The target is a bacterial DUF4160 domain-containing protein, possibly represented here by a single domain.

Target sequence: MPENLGNDMADCTGIYHANVESGQGKGREMPSISMFYGLIVYMYFGDNRQHKLPHIHVRYQDEEVIVSIPDGNVLKGRIPPAKMKLLQAWIELHKEELVADWALAAAGEQPYKIDPLR

Starting minibinder sequence: DDLDKKVKKFVAEALKLLAKAGGNKKKAKKIMKKIKKVLTKNPKFAKLAFKQLKELIKKSKGKTRKYLFKLLAILYMAMIANQ

This is the structural model for those sequences.
């Protein structure tokens, strides 16, 4: 079948899909996937056009950083350097889980919780 | 379909191999490479595996859940490589 072959990226890129919002009200599109040391980690697919790489949003108090996964490179924003070090350690420990959660989010599914940094 | 059965068997075998590697990261990396190779060569197989892994993860706990996440990550990378 031609639609499941070649440049049939619609199945994969078409997973950019607002299905993640189907269950709850507005604003709930950012349920956390982990929390540790004052960091709150969010994953949502809604800003994929702005940040094409797989990524997470991480909030610390009134600051936010957007970080690529699994590499942990800063895409936008910042948090205090000490907190960034903790975040980087957590990403390294859970990089497969983070990529798996991105695959779920990209398919319109809710990402699963990931154990906090210990 | 016969393909669904083959996919279930593949997932079960992959879990077994990853669990057998335990904490040996070098051994686990070799196993993950082999799994990725199979999934990259078989895109329809990979899509069905994605469906099954989602369902299995929903029901999973503990170590099994960790291995299922690893498989899903491998699968995603294989699916991207086919694009």
């Amino acid at each position: 079948m031609p639609e499941n072959l070649g440049n049939d990226m619609a199945d994969c890129t078409g997973i950019y899909h607002a299905n993640v919002e189907s269950g709850q009200g507005k604003g709930r599109e950012m349920p956390s996937i982990s929390m540790f040391y004052g960091l709150i980690v969010y994953m949502y697919f809604g800003d994929n056009r702005q940040h094409k790489l797989p990524h997470i949003h991480v909030r610390y108090q009134d600051e936010e950083v957007i970080v690529s996964i699994p590499d942990g490179n800063v895409l936008k924003g910042r948090i205090p350097p000490a907190k960034m070090k903790l975040l980087q350690a957590w990403i390294e420990l859970h990089k497969e889980e983070l990529v798996a959660d991105w695959a779920l989010a990209a398919a319109g599914e809710q990402p699963y919780k990931i154990d906090p940094l210990r | 379909d016969d393909l669904d059965k083959k996919v279930k068997k593949f997932v079960a075998e992959a879990l077994k191999l990853l669990a057998k590697a335990g904490g040996n990261k070098k051994k686990a990396k070799k196993i993950m490479k082999k799994i990725k190779k199979v999934l990259t060569k078989n895109p329809k197989f990979a899509k069905l595996a994605f469906k099954q892994l989602k369902e299995l993860i929903k029901k999973s706990k503990g170590k099994t859940r960790k291995y299922l996440f690893k498989l899903l990550a491998i699968l995603y990378m294989a699916m991207i490589a086919n694009q």

All structures and binding effects described here are computed predictions, and none is an experimental measurement.

The first variant carries Phe69→Met in helix 4 of the binder. The starting design has no reliable pose, so no contacts can be assigned to Phe69. Predicted binding is greatly improved, and the variant becomes the baseline. Met69 packs against Glu97 and Ala100 in a target helix. Its flexible, unbranched side chain probably fits this surface in a way that a rigid ring cannot.

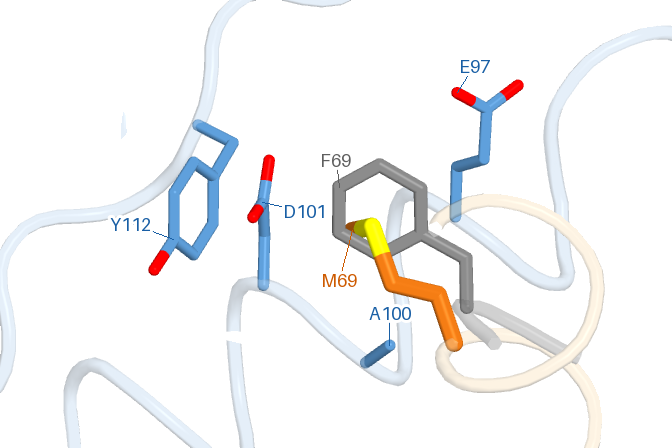
Phe69→Met near target Glu97, Ala100, Asp101 and Tyr112, with the old side chain in gray, the new one in orange and target residues in blue. Throughout, dashed lines are the polar contacts of just the one model drawn; the description keeps to bonds found in a majority of the models.

Met69→Trp and Ala73→Pro are made together in helix 4, where Met69 touches target Glu97 and Ala100, and Ala73 touches Glu96 and Val99. The pair is predicted to be very harmful, leaving no dependable pose. Tryptophan may be too bulky for the site, and proline, which lacks a backbone NH, tends to disrupt helices. Either could be responsible.

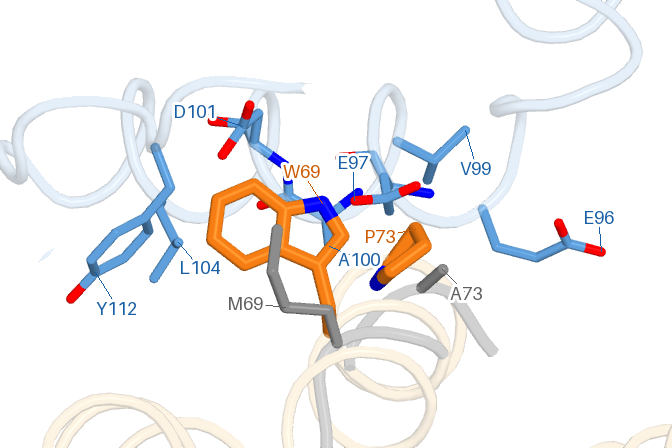
Met69→Trp and Ala73→Pro superposed on the baseline pose, near target Glu96, Glu97, Val99 and Ala100.

The next variant combines Phe50→Trp in helix 3 with Tyr76→Phe in helix 4. Phe50 lies against target Ala103 and Ala107, while Tyr76 packs on Trp102 and Ala103 and hydrogen-bonds to Trp102. Predicted binding is reduced. Trp50 retains only Ala103, and Phe76 adds contact with Val99 but has no hydroxyl for the hydrogen bond. Binder Leu72 also loses Ala103. A poorer fit of the larger ring or the missing bond could explain the decline.

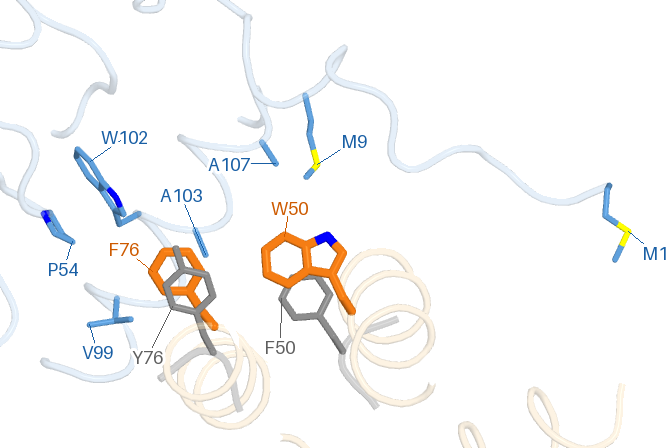
Phe50→Trp and Tyr76→Phe with target Val99, Trp102, Ala103 and Ala107.

Phe50→Tyr is paired with Lys66→Arg in helix 4. In the baseline, Phe50 covers target Ala103 and Ala107, and Lys66 forms a salt bridge with Asp115 in a target loop. These mutations are predicted to impair binding severely. Tyr50 packs on Ala103 and hydrogen-bonds to its backbone, but gives up Ala107. Arg66 only grazes Glu97 and makes no bridge to Asp115, and binder Lys54 stops packing on Glu109. Even conservative changes apparently can upset the geometry here, and a new hydrogen bond does not make up for it.

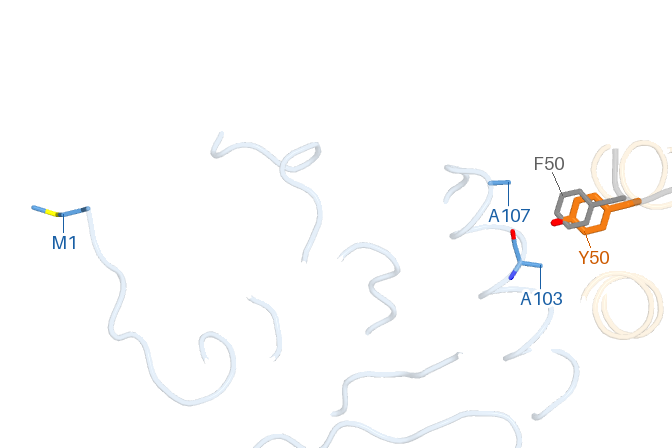
Phe50→Tyr beside target Met1, Ala103 and Ala107.

Lys54→Gln alters a helix 3 residue that both packs against and forms a salt bridge with Glu109 in a target loop. The mutation is predicted to be harmless, though it brings no gain, and the baseline keeps lysine. The pose shifts, leaving Gln54 in faint contact with Leu104, Ala107 and Glu109. This salt bridge seems dispensable, perhaps because exposed charges interact almost as well with water as with each other.

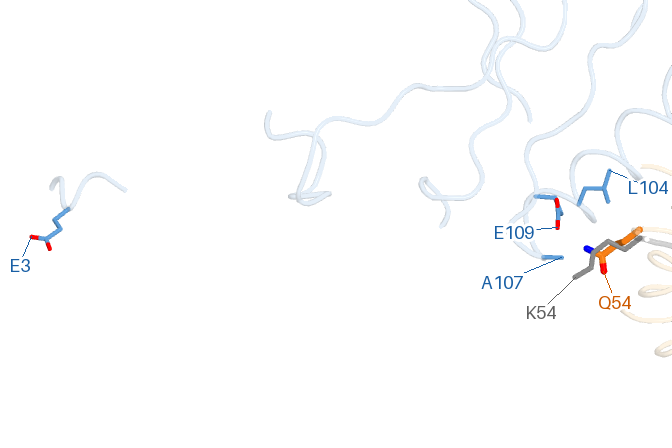
Lys54→Gln among target Glu3, Leu104, Ala107 and Glu109.

Lys70→Ala and Met77→Tyr both fall in helix 4, where Lys70 rests against target Glu96 and Met77 against Val99. Together they are predicted to improve binding, and both enter the baseline. Ala70 hardly reaches Glu96, whereas Tyr77 maintains the packing on Val99. In the shifted pose, binder Tyr76 also meets Val99, and Leu72 leaves Ala103. Better burial of the hydrophobic valine is a plausible cause, as is the helix-favoring character of alanine, but neither mutation is tested alone.

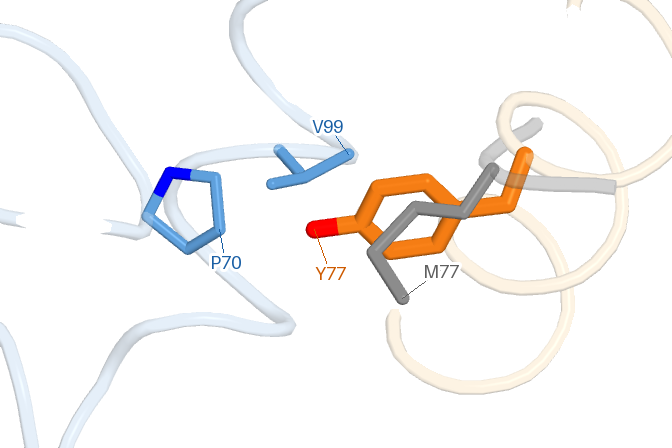
Met77→Tyr with target Pro70 and Val99.

Met79→Phe changes a helix 4 residue that has no persistent contact with the target. Predicted binding is reduced. Phe79 just brushes target Leu5, and the pose moves so that binder Lys58 forms a salt bridge with Glu109, Leu72 packs on Ala103 and Tyr76 packs on Pro54. These added contacts do not explain the decline, and they show that a gain in contacts need not mean a better design.

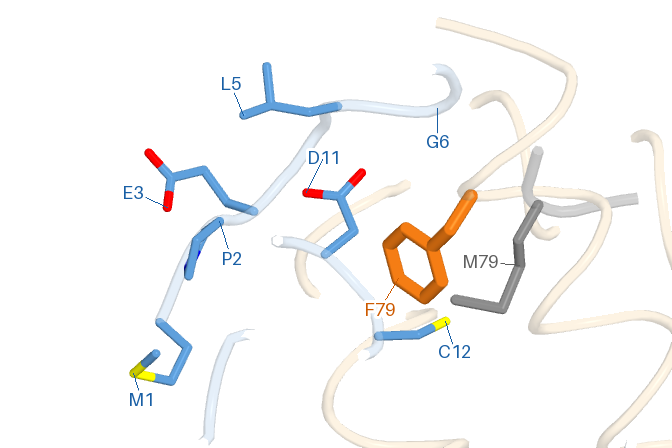
Met79→Phe near the target's N-terminal residues, including Met1, Pro2, Glu3 and Leu5.

Another variant introduces Phe50→Ser and Lys66→Asn. At this stage Phe50 packs against target Leu5, Ala103 and Ala107, and Lys66 pairs with Asp115. The combination is predicted to be strongly harmful, and the binder can no longer be placed with confidence. Serine is too small and polar to cover the hydrophobic patch, and asparagine lacks the charge and reach of lysine. Both losses may contribute.

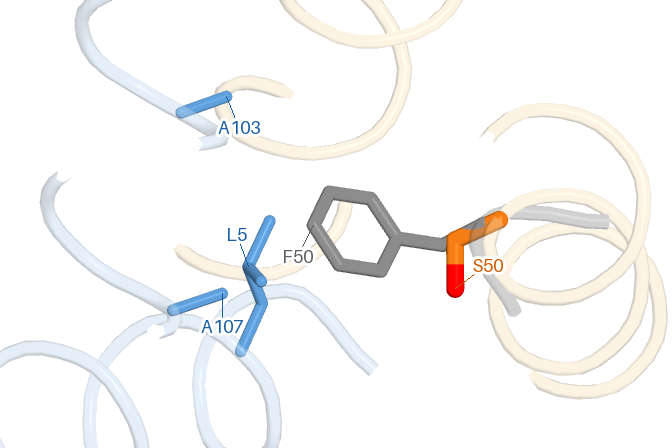
Phe50→Ser superposed on the baseline pose, with target Leu5, Ala103 and Ala107.

Leu72→Phe and Asn82→Ile are both in helix 4. Leu72 sits against target Ala100 and Leu104, while Asn82, near the binder's C-terminus, has no regular partner on the target. Predicted binding is sharply reduced, with no reliable pose. Crowding by the phenyl ring against the target helix is the likelier cause, although an effect of Ile82 cannot be excluded.

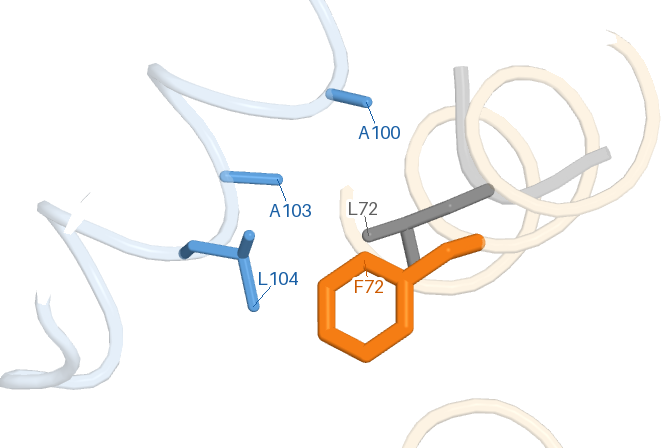
Leu72→Phe facing target Ala100, Ala103 and Leu104.

Lys58→Leu replaces a helix 3 residue in marginal contact with target Glu109 and Tyr112. The mutation is predicted to impair binding. Leu58 does pack on Tyr112, but the pose shifts and binder Lys66 loses its salt bridge with Asp115. The hydrophobic contact probably fails to repay the loss of that bridge and of a positive charge near an acidic loop.

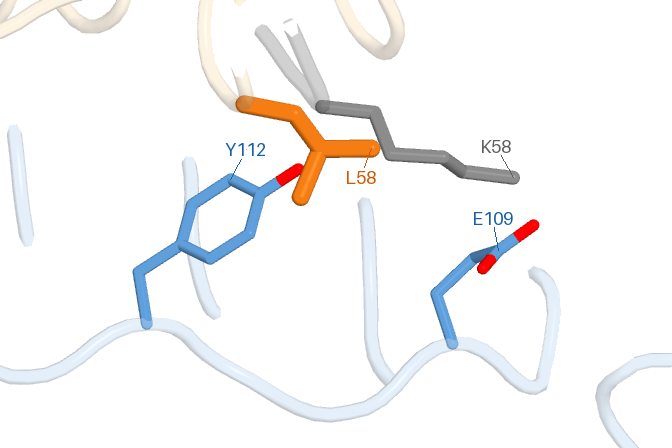
Lys58→Leu beside target Glu109 and Tyr112.

Asp4→Glu in helix 1 is combined with Thr40→Val in helix 2. Neither original residue engages the target consistently. Predicted binding is essentially unchanged, and the baseline stands. Although the pose shifts, the new side chains also lack lasting contacts, which fits the tolerance of modest changes away from the interface.

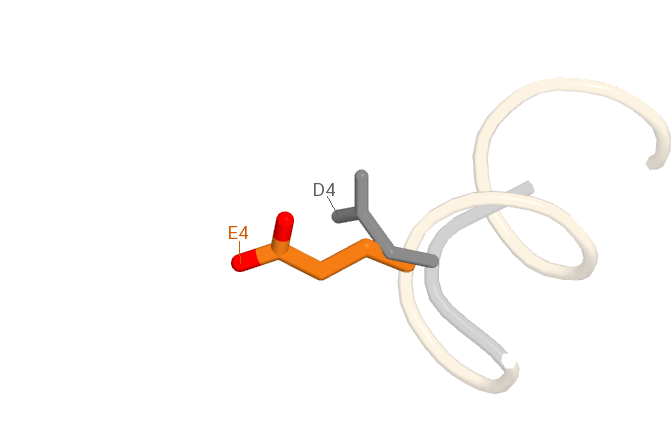
Asp4→Glu, with no target residue close enough to be drawn.

Arg65→Gly and Met69→Leu alter neighboring turns of helix 4, where Arg65 packs against target Tyr112 and Met69 against Glu97 and Ala100. The variant is predicted to impair binding greatly and yields no trustworthy pose. Glycine removes the side chain that meets Tyr112 and tends to loosen a helix. Leucine is hydrophobic like methionine, but its shorter, branched shape may fit less well. The two effects cannot be separated.

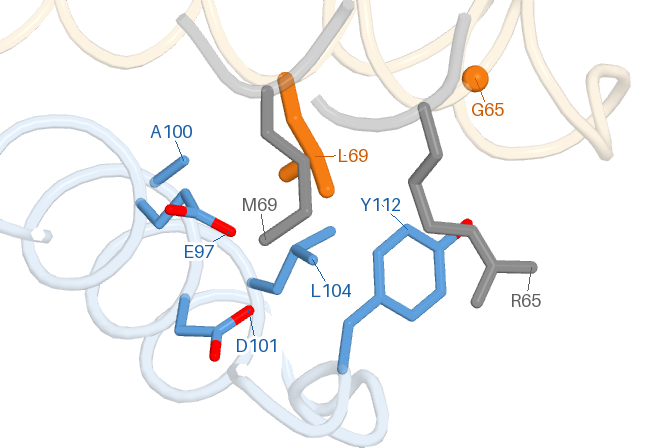
Arg65→Gly and Met69→Leu near target Glu97, Ala100, Asp101, Leu104 and Tyr112.

Ala73→Asn and Tyr76→Asn also lie in helix 4. Ala73 contacts target Glu96 and Val99, and Tyr76 spans Val99, Trp102 and Ala103. The two mutations are predicted to be highly harmful, and a well-defined pose is no longer found. Polar amides are likely a poor match for this largely nonpolar face. Asn73 adds bulk at a close approach, while Asn76 gives up a broad aromatic surface.

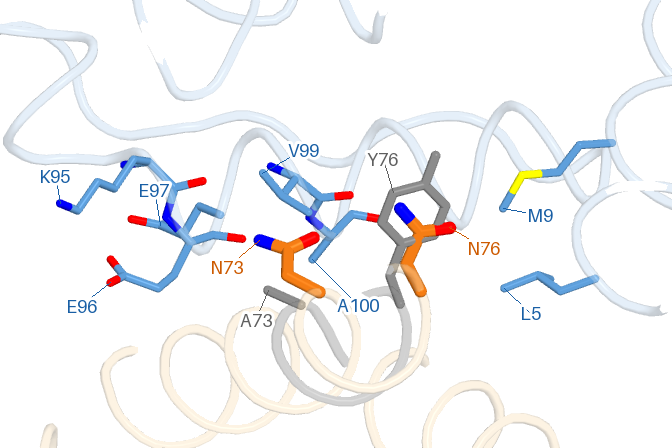
Ala73→Asn and Tyr76→Asn superposed on the baseline pose, near target Glu96, Glu97, Val99 and Ala100.

Met32→Lys and Lys36→Tyr are made in helix 2, at positions without stable target contacts. The pair is predicted to be helpful, and both mutations are carried into the baseline. The pose shifts and Lys32 forms a salt bridge with target Glu96, while Tyr36 has no steady partner. The new charge pair, which draws helix 2 into the interface, is the most evident explanation, but an indirect contribution from Tyr36 remains possible.

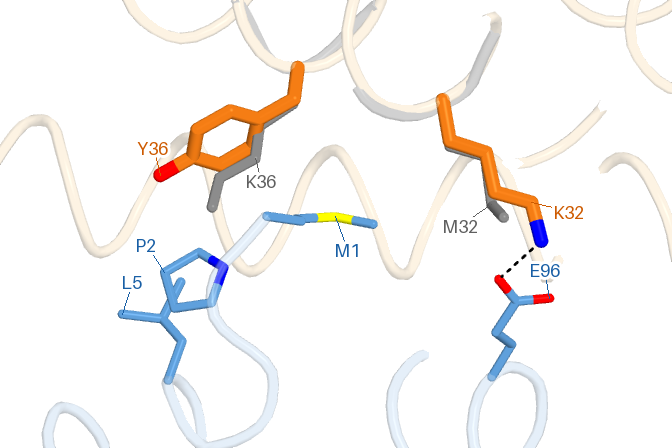
Met32→Lys and Lys36→Tyr, with the earlier binder superposed on the new pose, near target Met1, Pro2, Leu5 and Glu96.

Lys8→Phe in helix 1 accompanies Lys33→Glu in helix 2. Neither lysine has a lasting contact with the target. The mutations are predicted to be harmless but no better than the baseline, and they are not kept. Phe8 and Glu33 find no partners either, so even a charge reversal next to binder Lys32 appears to matter little.

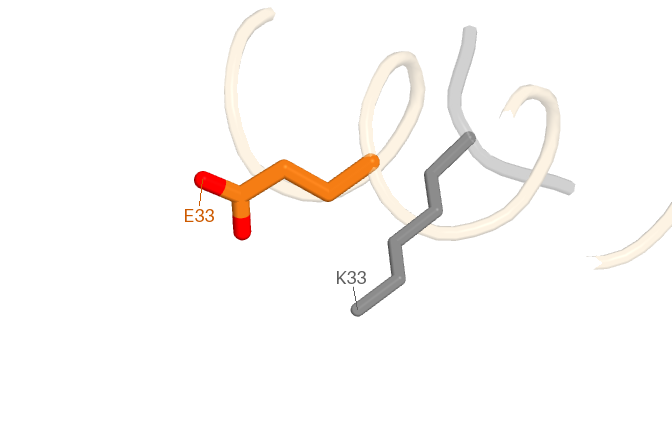
Lys33→Glu, with no target residue within drawing range.

Lys8→Phe is then tested with Asp2→Lys, both at helix 1 positions that make no regular target contact. Predicted binding stays about the same, and the baseline is retained. Neither new side chain engages the target, suggesting that this end of helix 1 has little role in recognition.

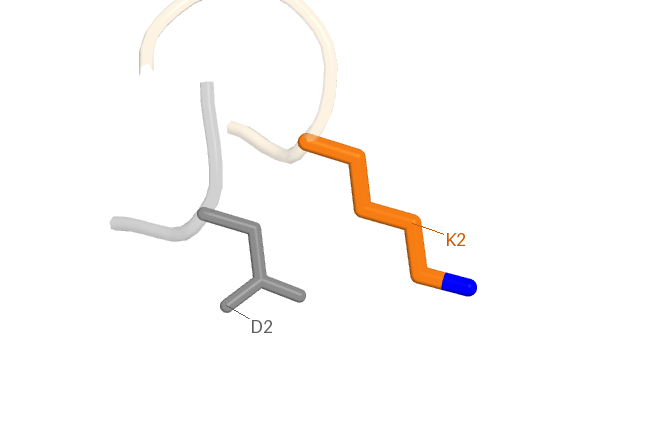
Asp2→Lys, with no target residue near enough to show.

Asn24→Asp adds a negative charge in a binder loop, where the asparagine has no consistent target partner. The mutation is predicted to be neutral and is not adopted. Asp24 likewise makes no steady contact and is presumably too far from the target's acidic residues to be repelled.

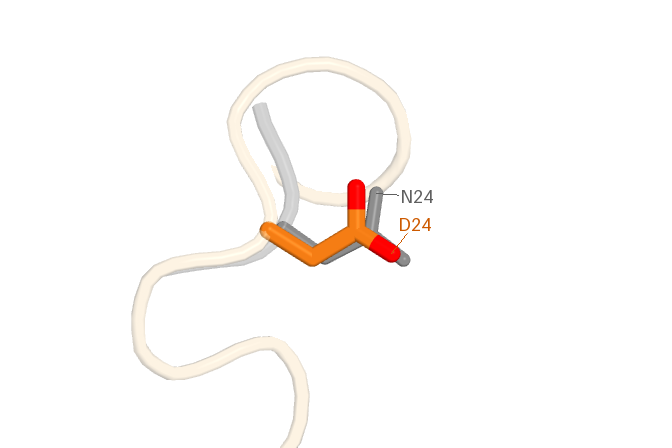
Asn24→Asp, with no target residue close enough to appear.

Lys29→Glu and Lys33→Glu reverse the charges of helix 2 residues that have no persistent contact with the target. Predicted binding is effectively unchanged, so the baseline remains. The glutamates do not engage the target either. Charge on this helix seems to matter mainly where a side chain can reach a partner.

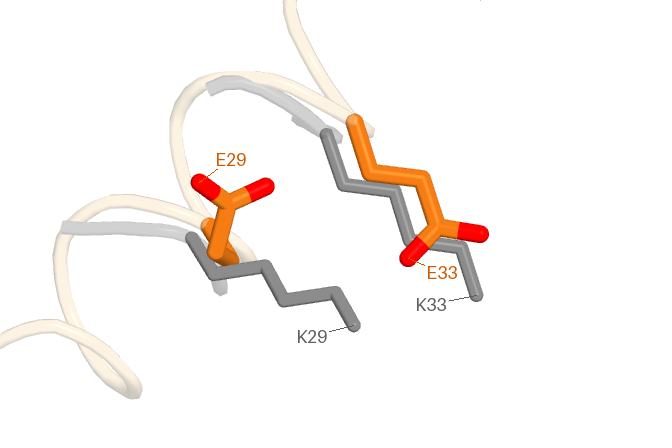
Lys29→Glu and Lys33→Glu, with no target residue in drawing range.

The best design overall carries Met32→Lys, Lys36→Tyr, Phe69→Met, Lys70→Ala and Met77→Tyr. Its predicted binding is greatly improved over that of the starting design, and its interface is modelled with confidence.

Final minibinder sequence: DDLDKKVKKFVAEALKLLAKAGGNKKKAKKIKKKIYKVLTKNPKFAKLAFKQLKELIKKSKGKTRKYLMALLAILYYAMIANQ

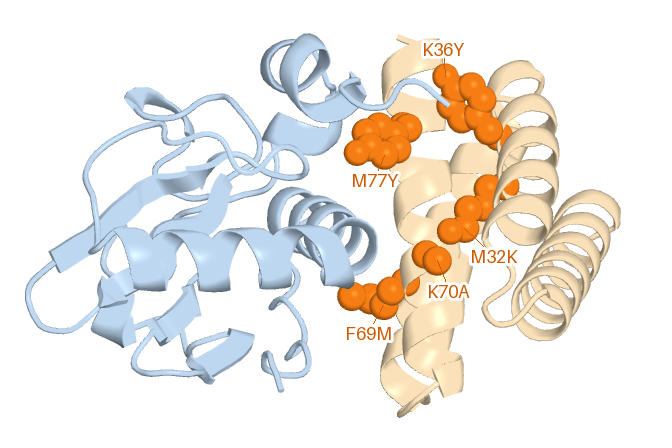
The whole final complex, with the target in pale blue, the binder in pale orange and side chains that differ from the start as orange spheres.

For this target, the predictions favor a binder that covers the helical surface from Glu96 to Ala107 with closely fitted, mostly nonpolar side chains. Binder helix 4 carries most of the interface. The clearest preference is for flexible methionine over phenylalanine at position 69, against target Glu97, Ala100 and Tyr112. Around it, the favored residues are leucine at 72 against Ala100 and Leu104, a small alanine at 73 against Glu96 and Val99, and tyrosines at 76 and 77 over Val99, with Tyr76 extending to Trp102 and Ala103. From helix 3, Phe50 covers target Ala103 and Ala107, and Ile57 joins Arg65 of helix 4 against target Tyr112.

At the acidic margins, the predictions favor lysines, with binder Lys32 paired to target Glu96 and Lys66 to Asp115. Lysine is also preferred to leucine at position 58, whereas the bridge from binder Lys54 to target Glu109 appears optional. The changes tested at binder positions 2, 4, 8, 24, 29, 33 and 40 make little predicted difference.

The predictions disfavor larger rings at binder positions 50, 69 and 72, phenylalanine at 79, small polar residues on the hydrophobic face, proline or glycine within helix 4, and changes that break the salt bridge to target Asp115. Most of these preferences come from paired mutations, so they are less certain for any single position than for the interface as a whole.